Nanobody substitutions against a type VI secretion-associated protein

A leucine on one of the target's helices lies beneath side chains from the nanobody's framework, CDR2 and CDR3, with polar neighbors and a stretch of strand nearby. The target is a type VI secretion-associated protein from Pseudomonadota, possibly just one domain of it.

Target sequence: MSCGLFGKLPAKRDFIALNAPAAFLKVYEAWLQGGLTASRLALAGRWQEAFLNAPIWRFWIGQGLCGQAVAGAFMPSVDGVGRYFPLTVFALAQPGGAIPHPELDPQDAWYAGIEDFLLQALDPGASFEAVSEQLARLSAPNDALLAPPPQDMVRLSDGTIVTALDAAGFPARLAALRVEDHARAYAHSTCFWTVGGENFEPLALVGHGLPDPYLFAGLLTGHFDAFLEPGRAVS

Starting nanobody: EVQLVESGGGLVQAGGSLRLFCAASGFTVSDYIMAWLRQAPGKRREWVALIFLDGNTDYADSVKDRFTISRDNAKNTVSLQMNSLKPEDTAIYFCARIEFGRGPLWGQGTQVTVSS

Folding the sequences together gives this model.
């Protein structure tokens, strides 16, 4: 499993896509483009300030949304001619494999490493060749915490799970199934989170599907109720 | 060491002009998106003007056609020419280097006061 790169960076005058399967980009790029468009409408004259101040966002995308589970991060970026677009680094689960949901394995070291990569990719004088070499050296997310299913759990051909109950009863078994079969349990879930920045609070979005494009303005500003927030009426 | 030092602020009458300067050290201004921001008393900092790597510029609506950002690569400076000044332009003006993902790096600022 190798990391991919998608978006814009100063060393190039146009979009780049490295190790980025078309099935993934069809969904992910459409979401980014829709989110950027919606955010420009929502923020109007404040959009540029918001984009330039936005932090790095980490993410995890369930396997049912882009064909494979995806882990990665994106940040604001610009191409060599000054056109704004995020730069995304990501890893795709191998066919038939999984990337642990953050509830099972937060992958903090891996996410910190790809954040450092994104920051270095925008360093002055960084060549595209150097960025490509650095990308190739990035490790995959750790999957060592993925456990095989318990022997008393059977998946039927329609995806139904049959499992025995023990003395702890059904509620405990149901909770354990979510963890033990997390790829299915979270197949349509996403997590987006940031450790923040100098003027941006740490935040997380957890939901079903990719966030509605309208919420992208919140990814740029840290505010998800800007029109109805009482304190913002005076700012 | 990276530093941004603003100068050129002062008191000016409404309708007048003023030019601000930002001296950069520890880096080359043409390698970064450079910006001017301002903060009026009791207000949030707001973006005023940007100059991109290729020399293209962008402006806040409130200053468009009155302010001009430029840079001098030989002197490693960024400047802001401010014309047709209004009392609402009164603020501390900050020069900034844009750092994607980390937020802007800015200097100590220079006071501009526009009297009516």
């Amino acid at each position: 499993m190798s990391c991919g790169l998608f978006g814009k960076l100063p060393a190039k005058r146009d979009f780049i896509a490295l190790n980025a399967p078309a099935a993934f980009l069809k969904v992910y790029e459409a979401w980014l483009q829709g989110g950027l468009t919606a955010s420009r409408l929502a923020l109007a004259g404040r959009w540029q300030e918001a984009f330039l101040n936005a932090p790095i966002w980490r993410f995890w995308i369930g396997q049912g949304l882009c064909g494979q589970a995806v882990a990665g991060a994106f940040m604001p970026s610009v191409d060599g001619v000054g056109r704004y677009f995020p730069l995304t680094v990501f890893a795709l689960a191998q066919p038939g494999g999984a990337i642990p949901h953050p509830e099972l394995d937060p992958q903090d070291a891996w996410y910190a490493g790809i954040e450092d990569f994104l920051l270095q990719a925008l360093d002055p004088g960084a060549s595209f060749e150097a960025v490509s070499e650095q990308l190739a050296r990035l490790s995959a997310p750790n999957d060592a915490l993925l456990a095989p299913p318990p022997q008393d759990m059977v998946r039927l051909s329609d995806g139904t799970i049959v499992t025995a109950l023990d003395a702890a009863g059904f509620p405990a078994r149901l909770a354990a199934l979510r963890v033990e079969d997390h790829a299915r349990a979270y197949a349509h879930s996403t997590c987006f989170w940031t450790v923040g920045g100098e003027n941006f609070e740490p935040l997380a979005l957890v939901g079903h599907g990719l966030p509605d494009p309208y919420l992208f303005a919140g990814l740029l500003t840290g505010h998800f109720d800007a029109f109805l927030e009482p304190g913002r009426a005076v700012s | 060491e990276v530093q941004l030092v603003e100068s050129g602020g002062g008191l000016v009458q409404a309708g007048g002009s003023l030019r601000l300067f930002c001296a950069a050290s520890g880096f080359t201004v043409s390698d970064y998106i450079m910006a001017w921001l301002r903060q009026a008393p009791g207000k949030r900092r707001e973006w005023v003007a940007l100059i991109f790597l290729d020399g293209n510029t962008d402006y806040a609506d409130s200053v468009k056609d009155r302010f001009t950002i430029s840079r001098d690569n030989a002197k490693n400076t960024v400047s802001l020419q401010m014309n047709s000044l209004k009392p609402e332009d009164t603020a501390i003006y900050f020069c900034a280097r844009i750092e994607f993902g980390r937020g802007p790096l800015w200097g100590q600022g220079t006071q501009v006061t526009v009297s009516s």

All structures, and all verdicts on whether a substitution helps, harms or preserves binding, come from computation rather than experiment. Numbering is sequential along each chain, not by an antibody scheme. Each design is made from, and compared with, the working design: the best so far.

1. What does D to Y at position 31 do? This CDR1 aspartate rests against the target's P124. The design is predicted to bind worse and is set aside. It yields no reliable model of the complex, so the cause is unclear, though a bulky ring may fit poorly beside that loop.

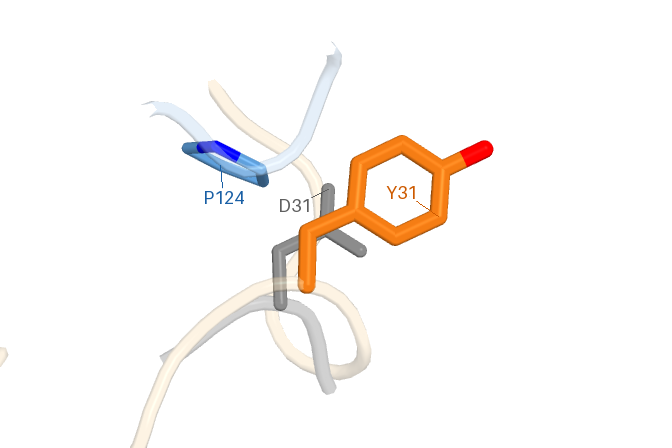
D to Y at position 31 beside the target's P124, with the old side chain gray, the new one orange and target residues blue. These views use one predicted model apiece and draw its polar contacts as dashes; the text follows the consensus of the predictions, so the two can differ.

2. How does Y to R at position 32 fare? The tyrosine also lies against the target's P124. Predicted binding is worse, and the tyrosine stays. The variant cannot be placed with confidence, but a flat ring plausibly suits the proline's nonpolar surface better than a flexible, charged chain.

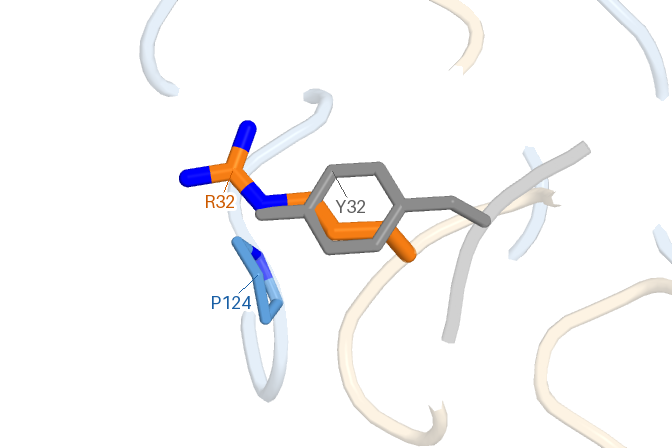
Y to R at position 32, with the target's P124.

3. What comes of pairing D to R at position 31 with R to D at position 102? The aspartate touches the target's P124, and the CDR3 arginine touches its L119. Together these charge reversals are predicted to bind worse, and both are dropped. With two substitutions and no dependable structure, neither can be singled out.

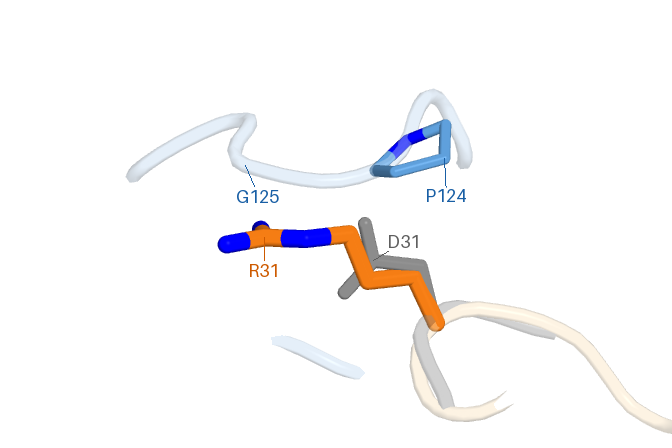
D to R at position 31, laid onto the earlier pose, near the target's P124 and G125.

4. What about F to R at position 52 together with E to I at position 99? The CDR2 phenylalanine contacts the target's Y84, while the CDR3 glutamate has no steady partner. This pair is predicted to bind better and becomes the working design. The binder's R52 hydrogen-bonds to the target's Q48, and I99 still has no steady contact. The binder's R102 gains a backbone-to-backbone hydrogen bond with the target's E198, while its D58, Y32 and L50 lose contact or bonding with Q48, P124 and L52 respectively. The new bonds may help, but the credit cannot be divided between the substitutions.

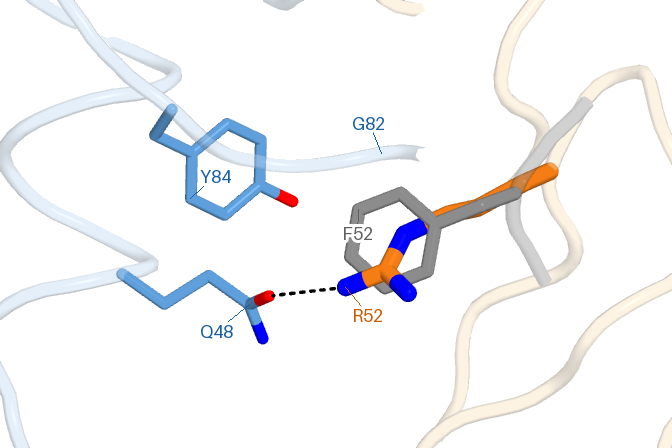
F to R at position 52, with the target's Q48, G82 and Y84.

5. How does R to K at position 52 compare? The arginine hydrogen-bonds to the target's Q48. Lysine is predicted to bind better and is carried forward. It only grazes the target's Q48 and Y84, but the binder's D58 recovers its hydrogen bond to Q48. The slimmer side chain may leave that glutamine more accessible.

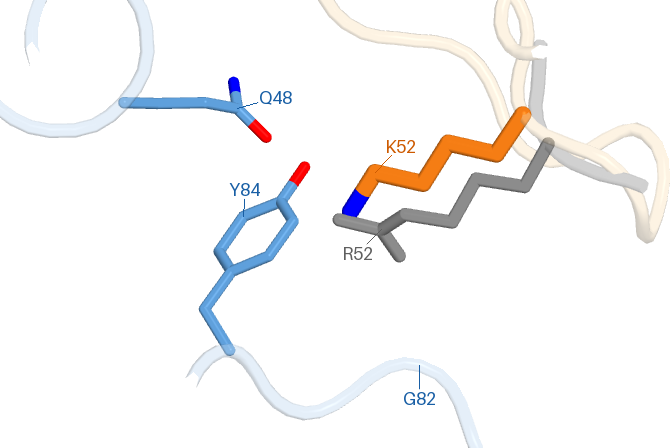
R to K at position 52, with the target's Q48, G82 and Y84.

6. What follows from D to E at position 54? This CDR2 aspartate makes no lasting contact with the target. The design is predicted to bind worse, so aspartate remains. The longer glutamate reaches the target's V81, but bringing a carboxylate toward a nonpolar side chain probably offers little in return.

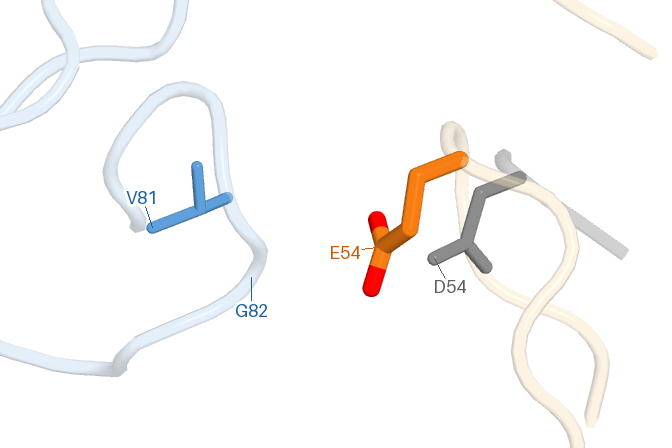
D to E at position 54, with the target's V81 and G82.

7. What is the effect of I to V at position 98? The CDR3 isoleucine sits against the target's L52, the helical leucine. Better binding is predicted, and valine joins the working design. It touches the same leucine, so the contacts do not explain the gain; being one carbon smaller may ease the fit.

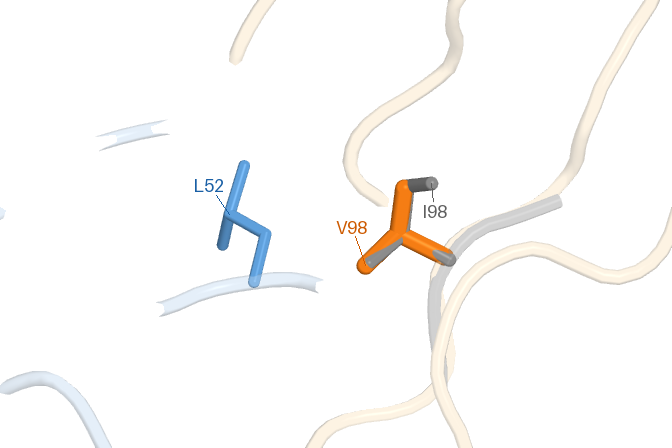
I to V at position 98, with the target's L52.

8. What happens with G to E at position 103? This CDR3 glycine brushes the target's L52 and N53. The design is predicted to bind far worse and is discarded. No trustworthy pose emerges. Glutamate may crowd the surface, repel the target's nearby E198, or prevent a backbone shape that glycine allows.

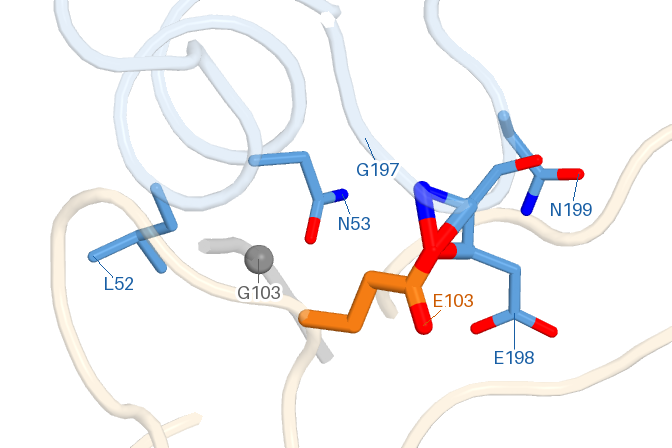
G to E at position 103, with the target's L52, N53, E198 and N199.

9. What does F to Y at position 100 bring? This CDR3 ring nestles among the target's L52, P76, S77, V78, Y84 and L122. Predicted binding is far worse, and phenylalanine is retained. The model cannot settle on a complex. Since tyrosine adds only a hydroxyl, this largely nonpolar pocket probably lacks either room or a partner for it.

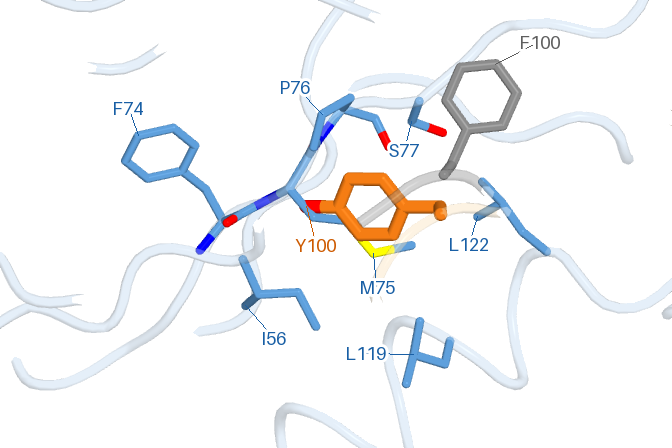
F to Y at position 100, laid onto the earlier pose, among the target's I56, P76, S77 and L122.

10. How does P to S at position 104 turn out? The CDR3 proline lies against the target's N53, and its backbone hydrogen-bonds to the target's N199. Serine is predicted to bind worse and is not kept. It hydrogen-bonds to N53 through both backbone and side chain, and the binder's K52 bonds to the backbone of the target's G82. However, the N199 bond disappears, the binder's W47 leaves the target's L52, and its R44 approaches the target's like-charged R46. Proline's rigidity may position the binder in a way that extra hydrogen bonds cannot replace.

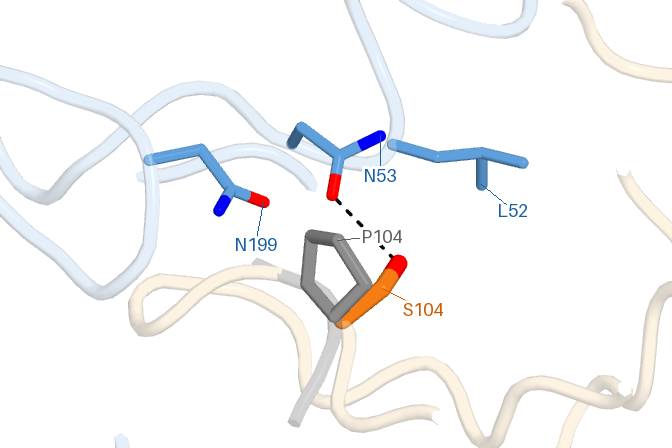
P to S at position 104, with the target's L52, N53 and N199.

11. What results from I to R at position 33? This CDR1 isoleucine contacts the target's L52. The variant is predicted to bind far worse, leaving the working design unchanged. Its placement is uncertain, but burying a charge against leucine would likely be costly.

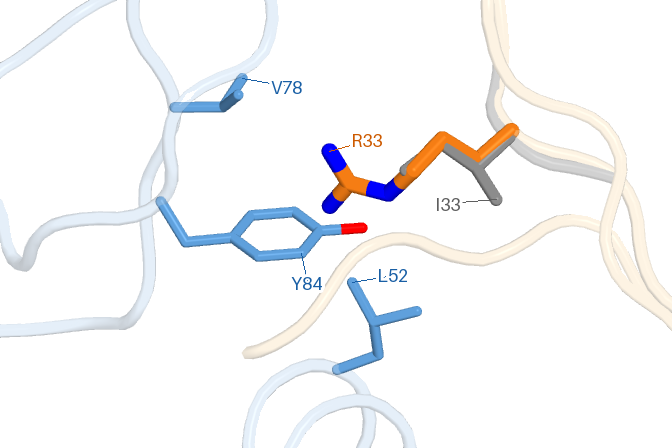
I to R at position 33, laid onto the earlier pose, with the target's L52, V78 and Y84.

12. What about I to F at position 99 combined with P to T at position 104? The isoleucine skims the target's L119; the proline touches its N53 and bonds through the backbone to its N199. Far worse binding is predicted, and neither substitution is kept. There is no reliable structure to inspect. Losing proline may contribute, as the serine variant suggests, but the phenylalanine's share is unknown.

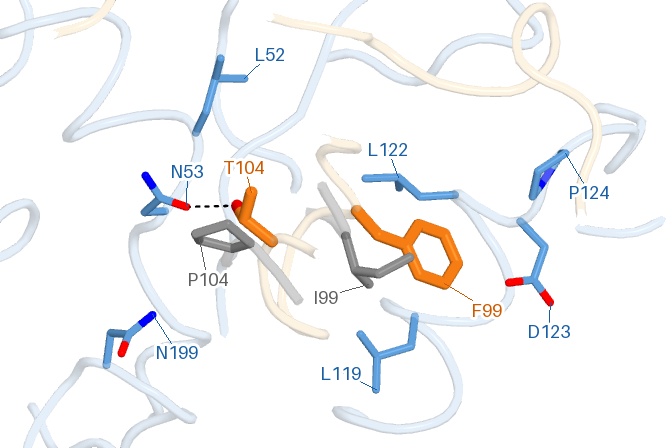
P to T at position 104 and I to F at position 99, with the target's N53, L119, L122 and N199.

13. How does I to F at position 33 fare? The isoleucine rests against the target's L52. This design is predicted to bind better and takes over as the working design. Phenylalanine keeps that contact and reaches the target's Y84, while the binder's L50 regains its contact with L52. A broad nonpolar ring seems to fill this space more fully than isoleucine, without arginine's charge.

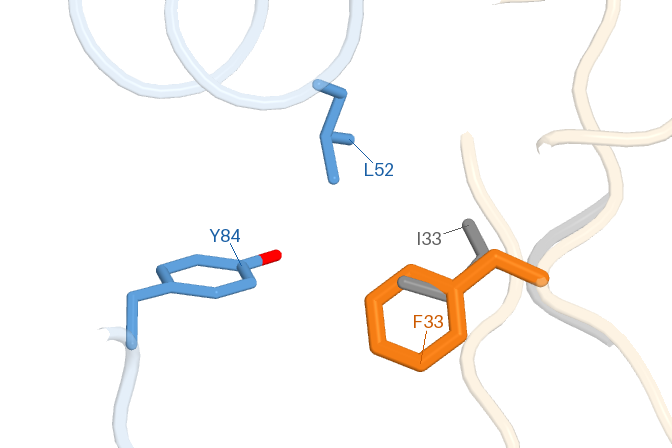
I to F at position 33, with the target's L52 and Y84.

14. What does V to P at position 98 do? The valine touches the target's L52. Proline is predicted to bind far worse, so valine stays. The new residue makes no steady target contact, and the binder's W106 replaces its L105 against the target's E198. Proline's constrained backbone probably reshapes the base of CDR3.

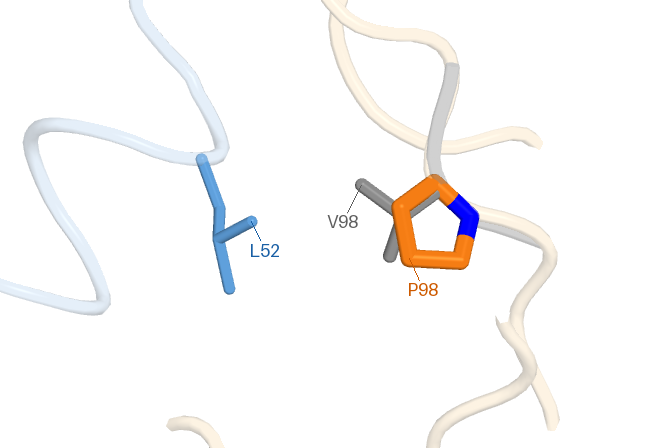
V to P at position 98, with the target's L52.

15. What comes of G to R at position 101? This CDR3 glycine forms a backbone-to-backbone hydrogen bond with the target's I56. Predicted binding is far worse, and the substitution is dropped. No convincing complex is modelled. Such a close backbone approach may leave no room for a long side chain.

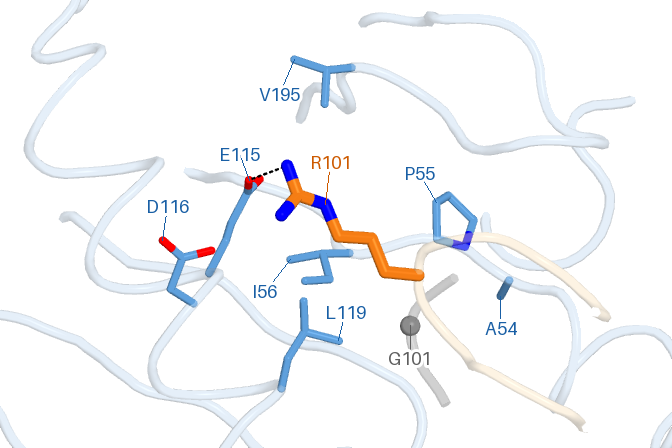
G to R at position 101, with the target's P55, I56, D116 and L119.

16. What happens with K to F at position 52? In the working design, the lysine now hydrogen-bonds to the target's Q48. The design is predicted to bind far worse, and lysine stays. Phenylalanine settles against the target's V78, G82 and Y84, while the binder's F33 shifts from L52 and Y84 to V78, and its Y32 loses the target's P124. The two phenylalanines may compete for space, and the new ring cannot hydrogen-bond to Q48.

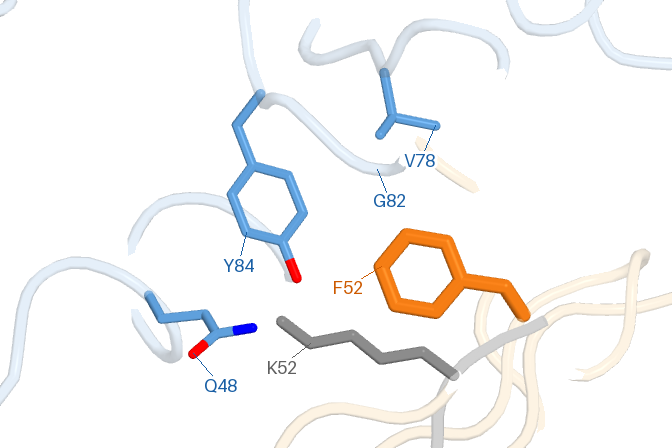
K to F at position 52, with the target's Q48, V78, G82 and Y84.

The best design overall is design 13, which has a confidently modelled interface and is predicted to bind far better than the start. It carries I to F at position 33, F to K at position 52, I to V at position 98 and E to I at position 99.

Final nanobody: EVQLVESGGGLVQAGGSLRLFCAASGFTVSDYFMAWLRQAPGKRREWVALIKLDGNTDYADSVKDRFTISRDNAKNTVSLQMNSLKPEDTAIYFCARVIFGRGPLWGQGTQVTVSS

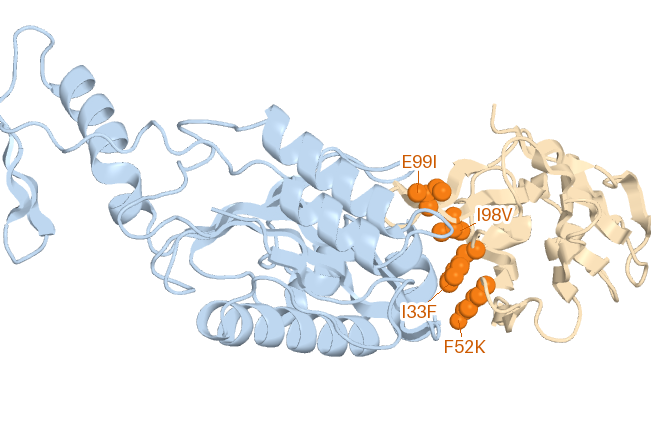
The final complex, with the target pale blue, the binder pale orange and the side chains that differ from the start as orange spheres.

The predictions favor a nonpolar enclosure around the target's L52, built from the binder's F33, W47, L50, V98 and F100. Position 33 does best with a ring that also reaches the target's Y84, position 98 with a small branched side chain, and position 100 with a ring free of a hydroxyl. At the polar edge, they favor the binder's K52 and D58 hydrogen-bonding to the target's Q48.

In CDR3, the favored design keeps glycines at 101 and 103 and proline at 104, with the backbones of 101, 102 and 104 bonding to the target's I56, E198 and N199. The binder's D31 and Y32 stay against the target's P124. The predictions disfavor charged replacements at 32, 33, 101 and 103, tyrosine at 31 or 100, glutamate at 54, proline at 98, and phenylalanine at 52 alongside F33.